Designing a nanobody against rat CD59

The target is the UPAR/Ly6 domain of CD59 glycoprotein from Rattus norvegicus.

Target sequence: LRCYNCLDPVSSCKTNSTCSPNLDACLVAVSGKQVYQQCWRFSDCNAKFILSRLEIANVQYRCCQADLCNKSFEDKPNNGAISLLGKT

Starting nanobody, numbered sequentially from its first residue: QVQLQESGGGLVQAGGSLRLSCAASGTTSSIHYVGWYRQAPGKERELVAGILRLGLTEYADSVKSRFTISRDNAKNTVYLQMNSLKPEDTAVYYCAARLLDKPEIKYWGQGTQVTVSS

Predicted starting complex, target first:
Amino acid sequence: LRCYNCLDPVSSCKTNSTCSPNLDACLVAVSGKQVYQQCWRFSDCNAKFILSRLEIANVQYRCCQADLCNKSFEDKPNNGAISLLGKT
Amino acid sequence: QVQLQESGGGLVQAGGSLRLSCAASGTTSSIHYVGWYRQAPGKERELVAGILRLGLTEYADSVKSRFTISRDNAKNTVYLQMNSLKPEDTAVYYCAARLLDKPEIKYWGQGTQVTVSS
Repeated sequence: LRCYNCLDPVSSCKTNSTCSPNLDACLVAVSGKQVYQQCWRFSDCNAKFILSRLEIANVQYRCCQADLCNKSFEDKPNNGAISLLGKT
Repeated sequence: QVQLQESGGGLVQAGGSLRLSCAASGTTSSIHYVGWYRQAPGKERELVAGILRLGLTEYADSVKSRFTISRDNAKNTVYLQMNSLKPEDTAVYYCAARLLDKPEIKYWGQGTQVTVSS
């Protein structure tokens, strides 16, 4: 699985990585104007774990299970990928 | 309120290693993100690597597997270990920090020169 991998997103994320075998999802998380894009474990796709791991006060997030599916929070993947959406 | 001081730059031969340090002073307990950036003559400043306080990292594709970012919270210092250096890694390297309470503002160091000779 390949995901976008950025932690300092003032503009679009251009870097990606091949996830470790135990990371089966891509995360896009938004807190205010800050965007976080990471390989993630789908079972950890919940607000409590995301807030604590990123050390942020609020989040809107999507986890998805297709290559590069975490490009932006607003662009829902249309390729039939399984996804999970949440917010605080 | 936060001051950043880079160190560890210098001249090194291709294939060699350097370790850069970014020491933070001031109100360091609110630092959330630290990134290393580089700028070569005639090029735009680019992200090299970044790290969050609890250890999540990011890397530019051009440095992946060769560079490692790490953080020592007790010393308020972020490191960039640079291995297998290439002439194209030649640049001024800057560290930058972003605070939890002011995420729109980045604090920049003055930069350290890294020169990789062939």

The structures here are predicted, and the verdicts on binding are computed from them; nothing has been measured.

Problem: The first round pairs two mutations in the nanobody's CDR2 loop, p.Gly50Asn and p.Leu56Pro. Gly50 only grazes the target's Leu7, while Leu56 rests against the target's Arg53. What happens when both change at once?

Solution: The pair is predicted to be strongly damaging, and the starting design remains the working design. The model no longer settles on a reliable placement, so there are no new contacts to read. Proline is rigid and asparagine adds bulk where glycine had none; either could disturb the loop, and the round cannot separate them.

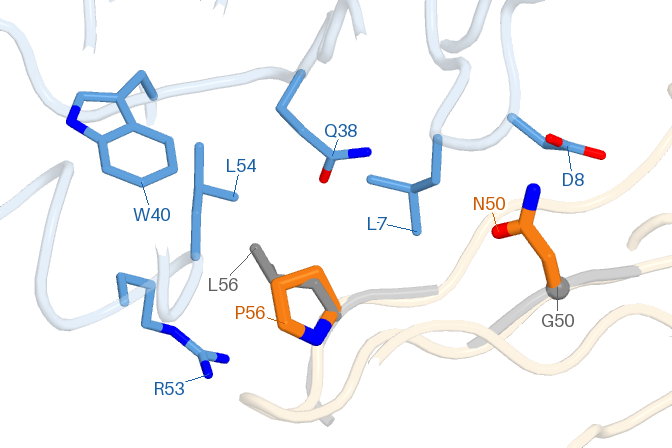
Close-up of p.Gly50Asn and p.Leu56Pro near target residues Leu7, Asp8, Gln38, Trp40, Arg53 and Leu54, with the old side chains gray, the new ones orange and the target's residues blue. Here and below, any dashes link polar atoms that lie close in one sampled model; the text follows the consensus of the predictions, so the two can differ.

Problem: This round combines p.Leu54Trp with p.Tyr59Ser, again in CDR2. The binder's Leu54 lies against the target's Glu55, and its backbone hydrogen-bonds to the target's Arg53. Tyr59 sits at the edge, just reaching the target's Asn5 and Thr15. Can the loop take a much larger residue at one position and a much smaller one at the other?

Solution: Together they are predicted to be strongly damaging, so neither is kept. The predicted complex loses its definition. Tryptophan is far bulkier than leucine and may not fit beside Glu55, though the serine could share the blame.

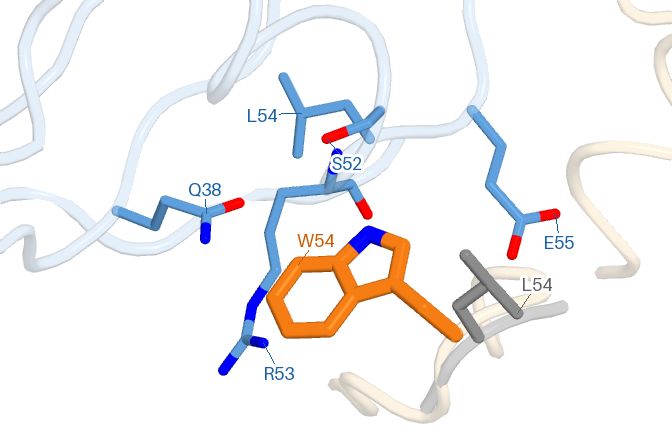
Close-up of p.Leu54Trp near target residues Gln38, Ser52, Arg53, Leu54 and Glu55.

Problem: Now p.Tyr59Met is tried alone. Tyr59 has only slight contact with the target's Asn5 and Thr15. Does an aromatic ring matter at this margin?

Solution: The mutation is predicted to be advantageous, and Met59 joins the working design. Methionine touches the same two residues just as lightly, and elsewhere the binder's Arg98 loses its hydrogen bond to the target's Gln34. These contacts do not explain the gain.

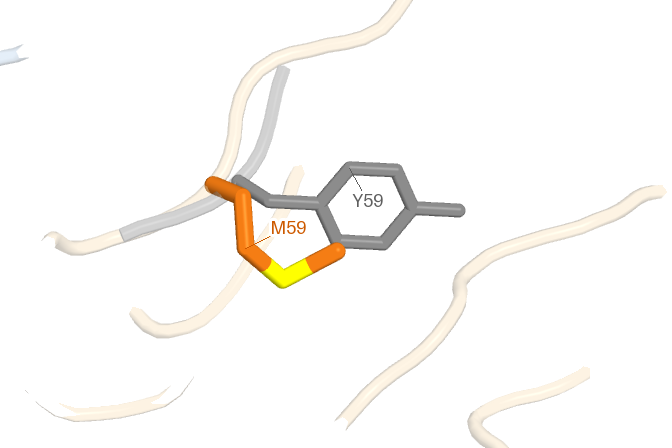
Close-up of p.Tyr59Met, where no target residue is close enough to be drawn.

Problem: Two CDR2 leucines change together, by p.Leu52Pro and p.Leu56Phe. Leu52 packs against the target's Leu7 and Tyr36, and Leu56 against its Gln38 and Arg53. Will other nonpolar residues serve as well?

Solution: This double change is predicted to be strongly damaging, and the working design stands. No dependable pose emerges. All four side chains are nonpolar, so the trouble more likely lies in shape, with a rigid proline at one position and a bulky ring at the other.

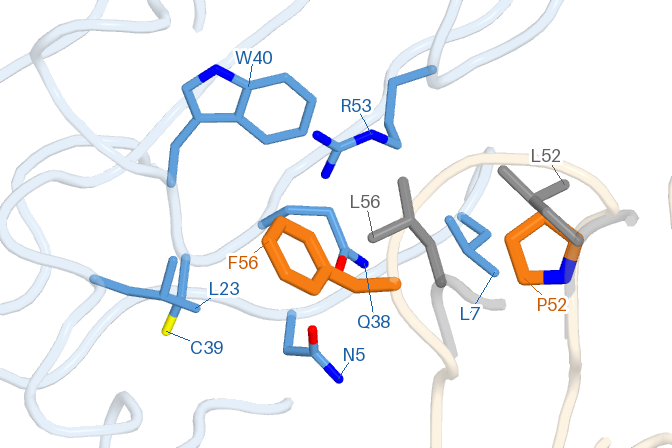
Close-up of p.Leu52Pro and p.Leu56Phe near target residues Asn5, Leu7, Leu23, Gln38, Cys39, Trp40 and Arg53.

Problem: Attention moves to CDR1 with p.His32Ile. The side chain of His32 hydrogen-bonds to the backbone of the target's Leu54. What if a purely nonpolar residue takes its place?

Solution: A damaging effect is predicted, though the pose survives, and His32 is retained. Ile32 merely brushes the target's Glu55, and the binder's Leu52 loses its contact with Tyr36. Isoleucine's side chain cannot hydrogen-bond, which probably accounts for part of the loss.

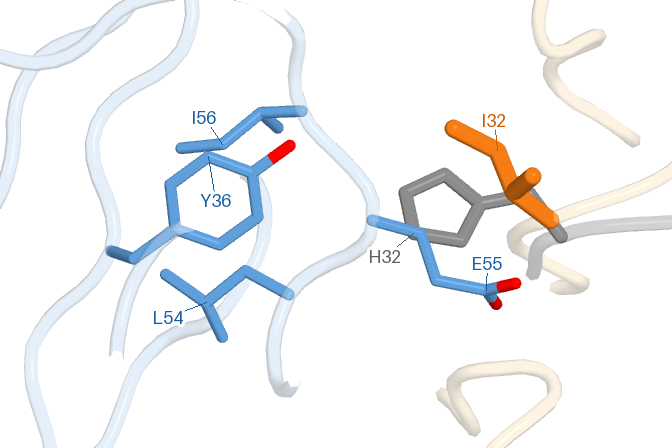
Close-up of p.His32Ile near target residues Tyr36, Leu54, Glu55 and Ile56.

Problem: The next round joins p.Leu56Phe in CDR2 to p.Arg98Phe in CDR3. Leu56 packs on the target's Gln38 and Arg53; Arg98 forms a salt bridge with its Asp8. Can two aromatic rings replace them?

Solution: Prediction calls the combination strongly damaging, and it is dropped. The interface is no longer modelled with confidence. Phenylalanine has no charge to pair with Asp8, a likely contributor, but the change at Leu56 is tangled up with it.

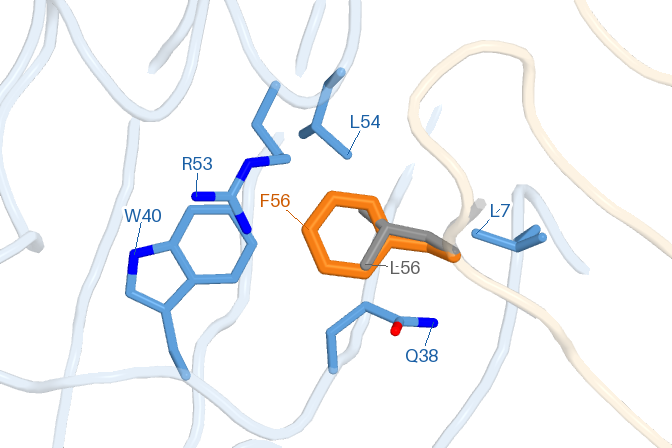
Close-up of p.Leu56Phe near target residues Leu7, Gln38, Trp40, Arg53 and Leu54.

Problem: Here p.Leu56Phe comes with p.Gly50Arg. Gly50 lies close to the target's Leu7 with little real contact, while Leu56 covers Gln38 and Arg53. Is there room for a long, charged side chain at position 50?

Solution: Apparently not in this company: the pair is predicted to be strongly damaging, and the working design is unchanged. Again the model offers no trustworthy pose. Both mutations add bulk, which may be more than this part of CDR2 can hold.

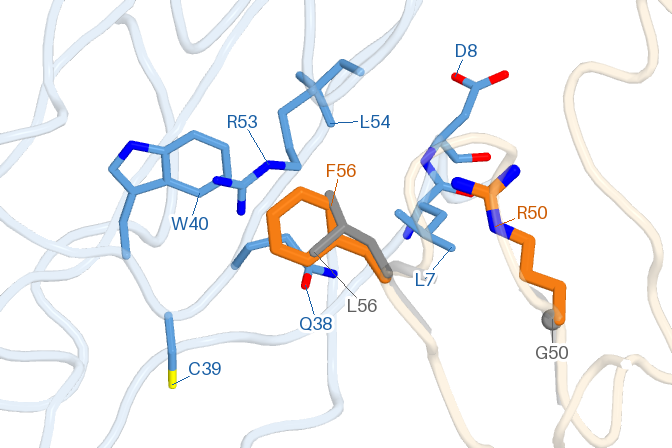
Close-up of p.Gly50Arg and p.Leu56Phe near target residues Leu7, Asp8, Gln38, Cys39, Trp40, Arg53 and Leu54.

Problem: Consider p.Leu54Asp together with p.Arg98Leu. The binder's Leu54 packs on the target's Arg53 and Glu55, and Arg98 holds its salt bridge with Asp8. One mutation introduces a negative charge, and the other removes a positive one. How does the target respond?

Solution: Badly, by the computed verdict, which is strongly damaging; both are discarded. No firm placement remains. The charges offer a plausible reason, since Asp54 would sit near the acidic Glu55 and Leu98 cannot pair with Asp8.

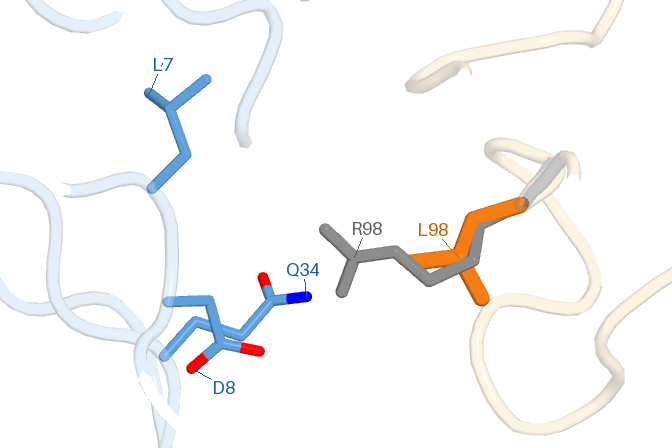
Close-up of p.Arg98Leu near target residues Leu7, Asp8 and Gln34.

Problem: This round tests p.Leu52Phe with p.Arg98Ser. Leu52 packs on the target's Leu7 and Tyr36, and Arg98 still pairs with Asp8. Could a larger nonpolar contact make up for a lost charge?

Solution: The prediction is strongly damaging, and the working design keeps Leu52 and Arg98. The pose cannot be modelled reliably. Serine is polar but uncharged, so the salt bridge has no replacement; whether Phe52 also harms the fit is left open.

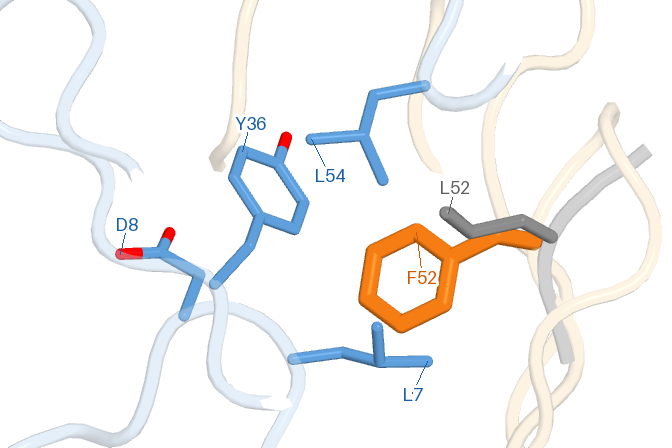
Close-up of p.Leu52Phe near target residues Leu7, Asp8, Tyr36 and Leu54.

Problem: Two arginines change, through p.Arg53Asn in CDR2 and p.Arg98Lys in CDR3. The binder's Arg53 forms a salt bridge with the target's Glu55, and Arg98 forms one with Asp8. Must both charges stay?

Solution: The pair is predicted to be advantageous, and both mutations enter the working design. Asn53 hydrogen-bonds to Glu55 and packs on it, while Lys98 keeps the salt bridge with Asp8 and adds a hydrogen bond to that residue's backbone. The binder's Leu52 trades Tyr36 for the target's Leu54, and the backbone of the binder's Leu54 now bonds to Glu55. Lysine's retained positive charge probably helps, but the two contributions cannot be separated.

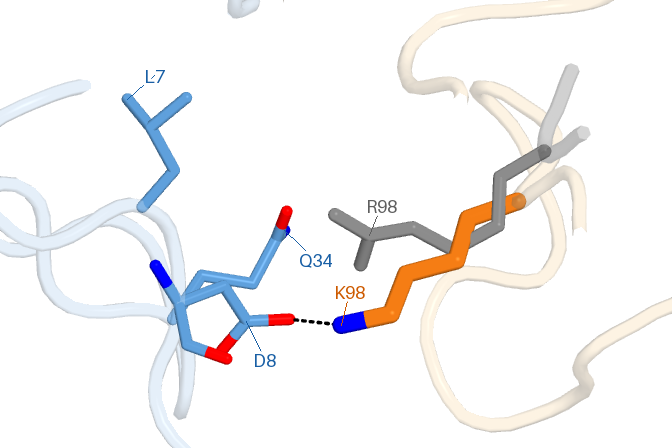
Close-up of p.Arg98Lys near target residues Leu7, Asp8 and Gln34.

Problem: One mutation stands alone, p.Leu56Ile. Leu56 now packs on the target's Gln38, Arg53 and Leu54. Is a side chain of the same size and the same nonpolar character good enough?

Solution: Even this small change is predicted to be strongly damaging, so Leu56 remains. The confident pose disappears. Isoleucine branches closer to the backbone than leucine does, which suggests that side-chain shape matters here as well as nonpolar character.

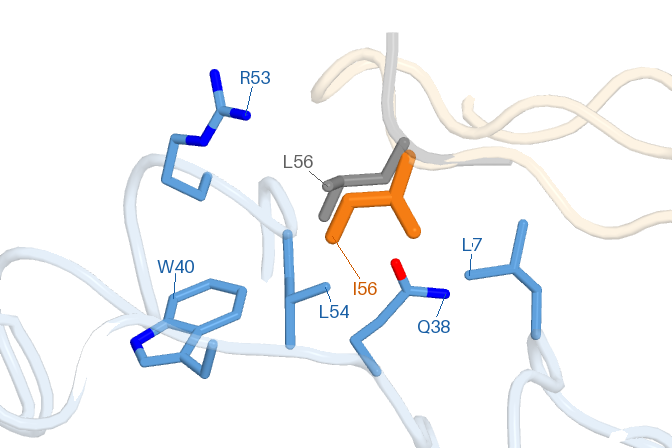
Close-up of p.Leu56Ile near target residues Leu7, Gln38, Trp40, Arg53 and Leu54.

Problem: Next door is p.Thr57Val. The backbone of Thr57 hydrogen-bonds to the target's Asn5 and Gln38. If the backbone does the bonding, does the side chain matter?

Solution: It seems to, for the mutation is predicted to be strongly damaging and is not carried forward. The binder shifts, and Val57 has no lasting contact with the target. Valine lacks threonine's hydroxyl group, a possible cause, although the listed contacts do not show what that group does.

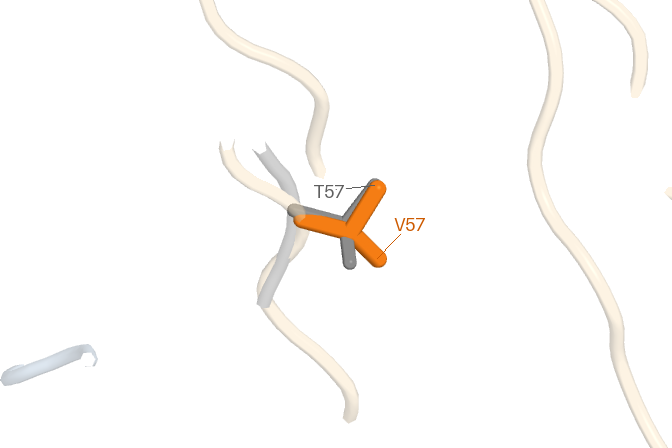
Close-up of p.Thr57Val, where no target residue is close enough to be drawn.

Problem: The same position returns as p.Thr57Ser, paired with p.Leu100Arg in CDR3. Thr57 makes its two backbone bonds, and Leu100 only skims the target's Glu55. What might this pair bring?

Solution: An advantageous effect is predicted, and the working design gains both. Ser57 keeps the backbone bonds to Asn5 and Gln38, while Arg100 forms a salt bridge with Glu55. His32 now also packs on Glu55 and hydrogen-bonds to its backbone. Opposite charges make Arg100 a reasonable source of the gain, though serine's share is unknown.

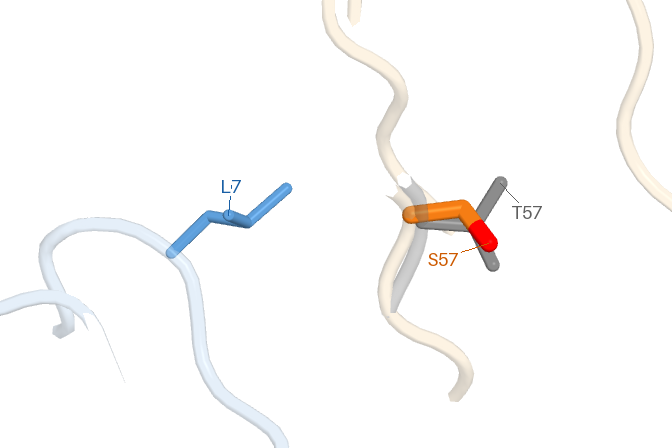
Close-up of p.Thr57Ser near target residue Leu7.

Problem: p.Leu52Asn and p.Glu58Val arrive together. Leu52 packs on the target's Leu7 and Leu54. Glu58 packs on Cys6 and Leu7, and its side chain hydrogen-bonds to the backbone of Leu7. Can the polar and nonpolar roles be swapped?

Solution: The swap is predicted to be strongly damaging, and the working design holds. No clear pose is left. Asparagine is polar where Leu52 faced two leucines, and valine cannot replace Glu58's hydrogen bond; either loss could contribute.

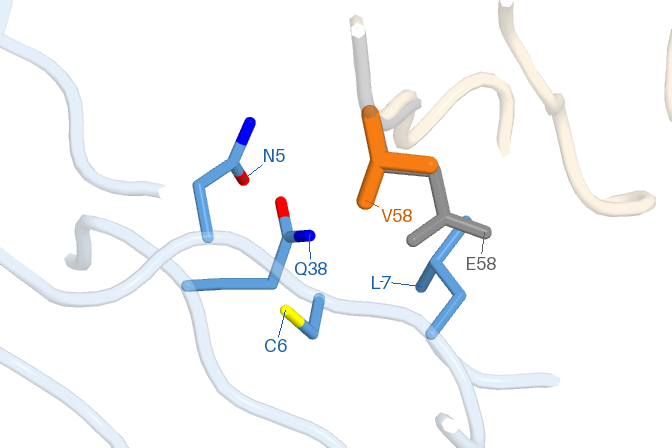
Close-up of p.Glu58Val near target residues Asn5, Cys6, Leu7 and Gln38.

Problem: p.Leu52Val isolates position 52. Leu52 bridges the target's Leu7 and Leu54. Will a slightly smaller nonpolar side chain do?

Solution: The mutation is predicted to be damaging, though not drastically, and Leu52 stays. Val52 still packs on Leu7 but no longer on Leu54, and hydrogen bonds from His32, Asn53 and the binder's Leu54 to Glu55 vanish. Valine is shorter, so it probably fills the space less well.

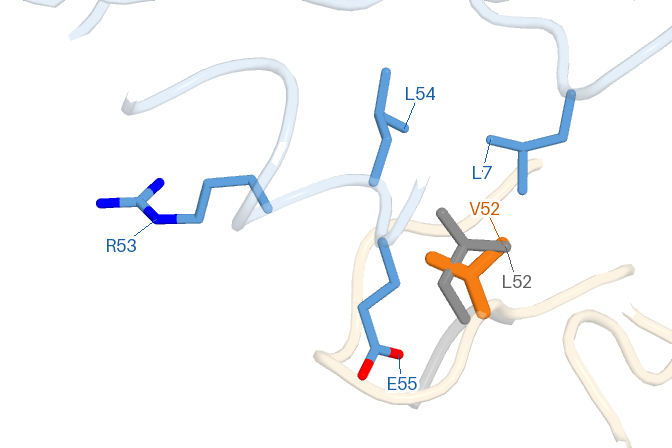
Close-up of p.Leu52Val near target residues Leu7, Arg53, Leu54 and Glu55.

Problem: Two large aromatic residues come in with p.Leu56Trp and p.Arg100Tyr. Leu56 packs on the target's Gln38, Trp40, Arg53 and Leu54, and Arg100 holds the salt bridge with Glu55. Would more aromatic surface help?

Solution: Strongly damaging is the prediction, and neither mutation is adopted. The model loses its confident pose. Tryptophan is much larger than leucine, and tyrosine lacks arginine's positive charge, so both are suspects.

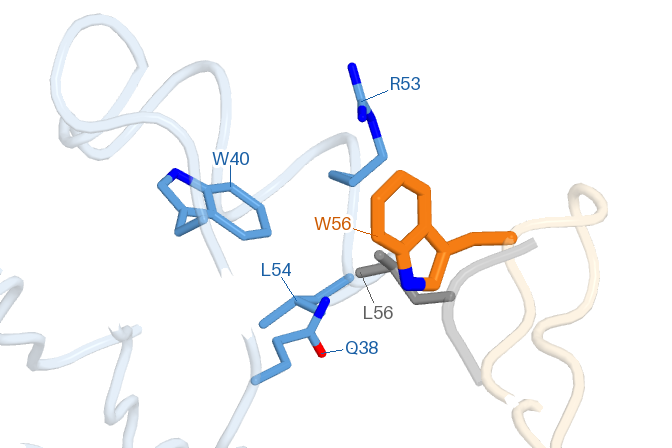
Close-up of p.Leu56Trp near target residues Gln38, Trp40, Arg53 and Leu54.

Problem: In CDR1, p.Tyr33His is tested alone. Tyr33 packs on the target's Leu7. Does this contact need tyrosine in particular?

Solution: The mutation is predicted to be tolerated, with essentially no change, and the working design keeps Tyr33. His33 packs on Leu7 too. Both side chains are aromatic, which may be why one can stand in for the other.

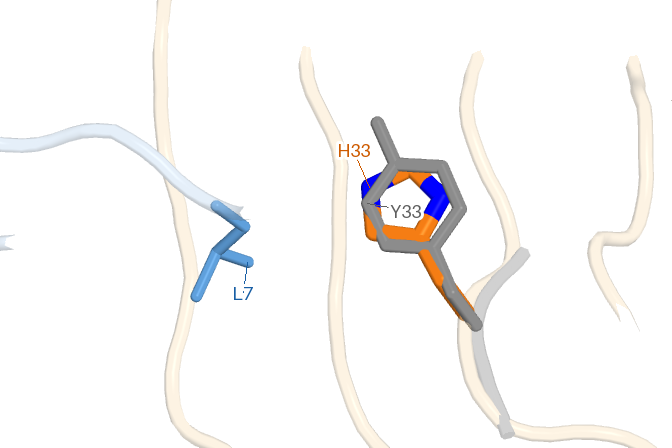
Close-up of p.Tyr33His near target residue Leu7.

Problem: p.Glu58Met puts a nonpolar residue in place of an acidic one. Glu58 packs on the target's Cys6 and Leu7 and hydrogen-bonds to Leu7's backbone. Can packing alone do the job?

Solution: It is predicted to be strongly damaging, and Glu58 is kept. Met58 packs on Asn5 and Leu7, and Tyr33 and Tyr37 gain contacts with Asp8, yet Asn53 loses its side-chain contacts with Glu55 and Leu56 loses Trp40. Methionine cannot replace the glutamate's hydrogen bond, a likely part of the cost.

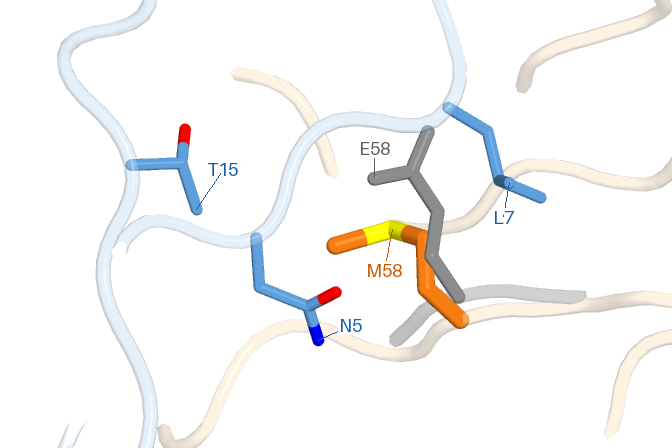
Close-up of p.Glu58Met near target residues Asn5, Leu7 and Thr15.

The best design overall carries p.Tyr59Met, p.Arg53Asn, p.Arg98Lys, p.Thr57Ser and p.Leu100Arg, and is predicted to be far better than the starting nanobody.

Final sequence: QVQLQESGGGLVQAGGSLRLSCAASGTTSSIHYVGWYRQAPGKERELVAGILNLGLSEMADSVKSRFTISRDNAKNTVYLQMNSLKPEDTAVYYCAAKLRDKPEIKYWGQGTQVTVSS

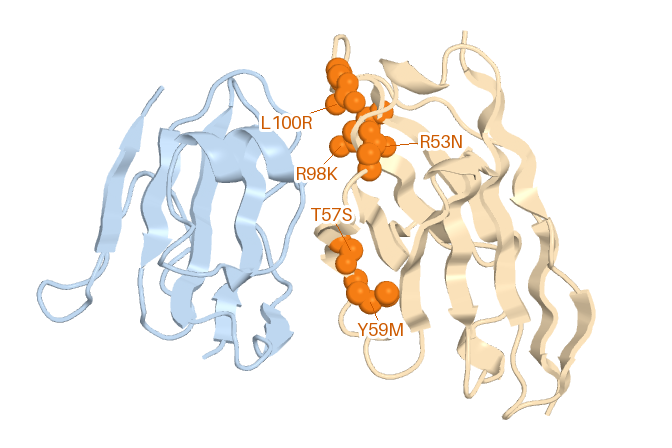
The whole final complex, with the target pale blue, the binder pale orange and the side chains that differ from the start shown as orange spheres.

What does this target want from a binder? The predictions favor a nonpolar CDR2 core. Leu56 is the strictest position: isoleucine fails alone, and proline, phenylalanine and tryptophan fail in pairs. Leu52 is best left as leucine, since valine alone costs something, and the larger, rigid or polar replacements all fail in company.

Around that core, the target's acidic residues call for positive or hydrogen-bonding partners. Position 98 favors arginine or lysine facing Asp8; each uncharged replacement fails, though always beside another mutation. Arg100 and Asn53 both engage Glu55, but each arrives in a successful pair, so their separate worth is uncertain. His32 and Glu58 should keep their hydrogen-bonding side chains, as nonpolar replacements do worse at both. At position 57, serine is acceptable within its pair, while valine is not.

Position 33 accepts tyrosine or histidine, and position 59 favors methionine for reasons the contacts leave unclear. It seems wise to avoid bulk at Gly50, and either bulk or negative charge at the binder's Leu54, though those warnings rest only on paired mutations.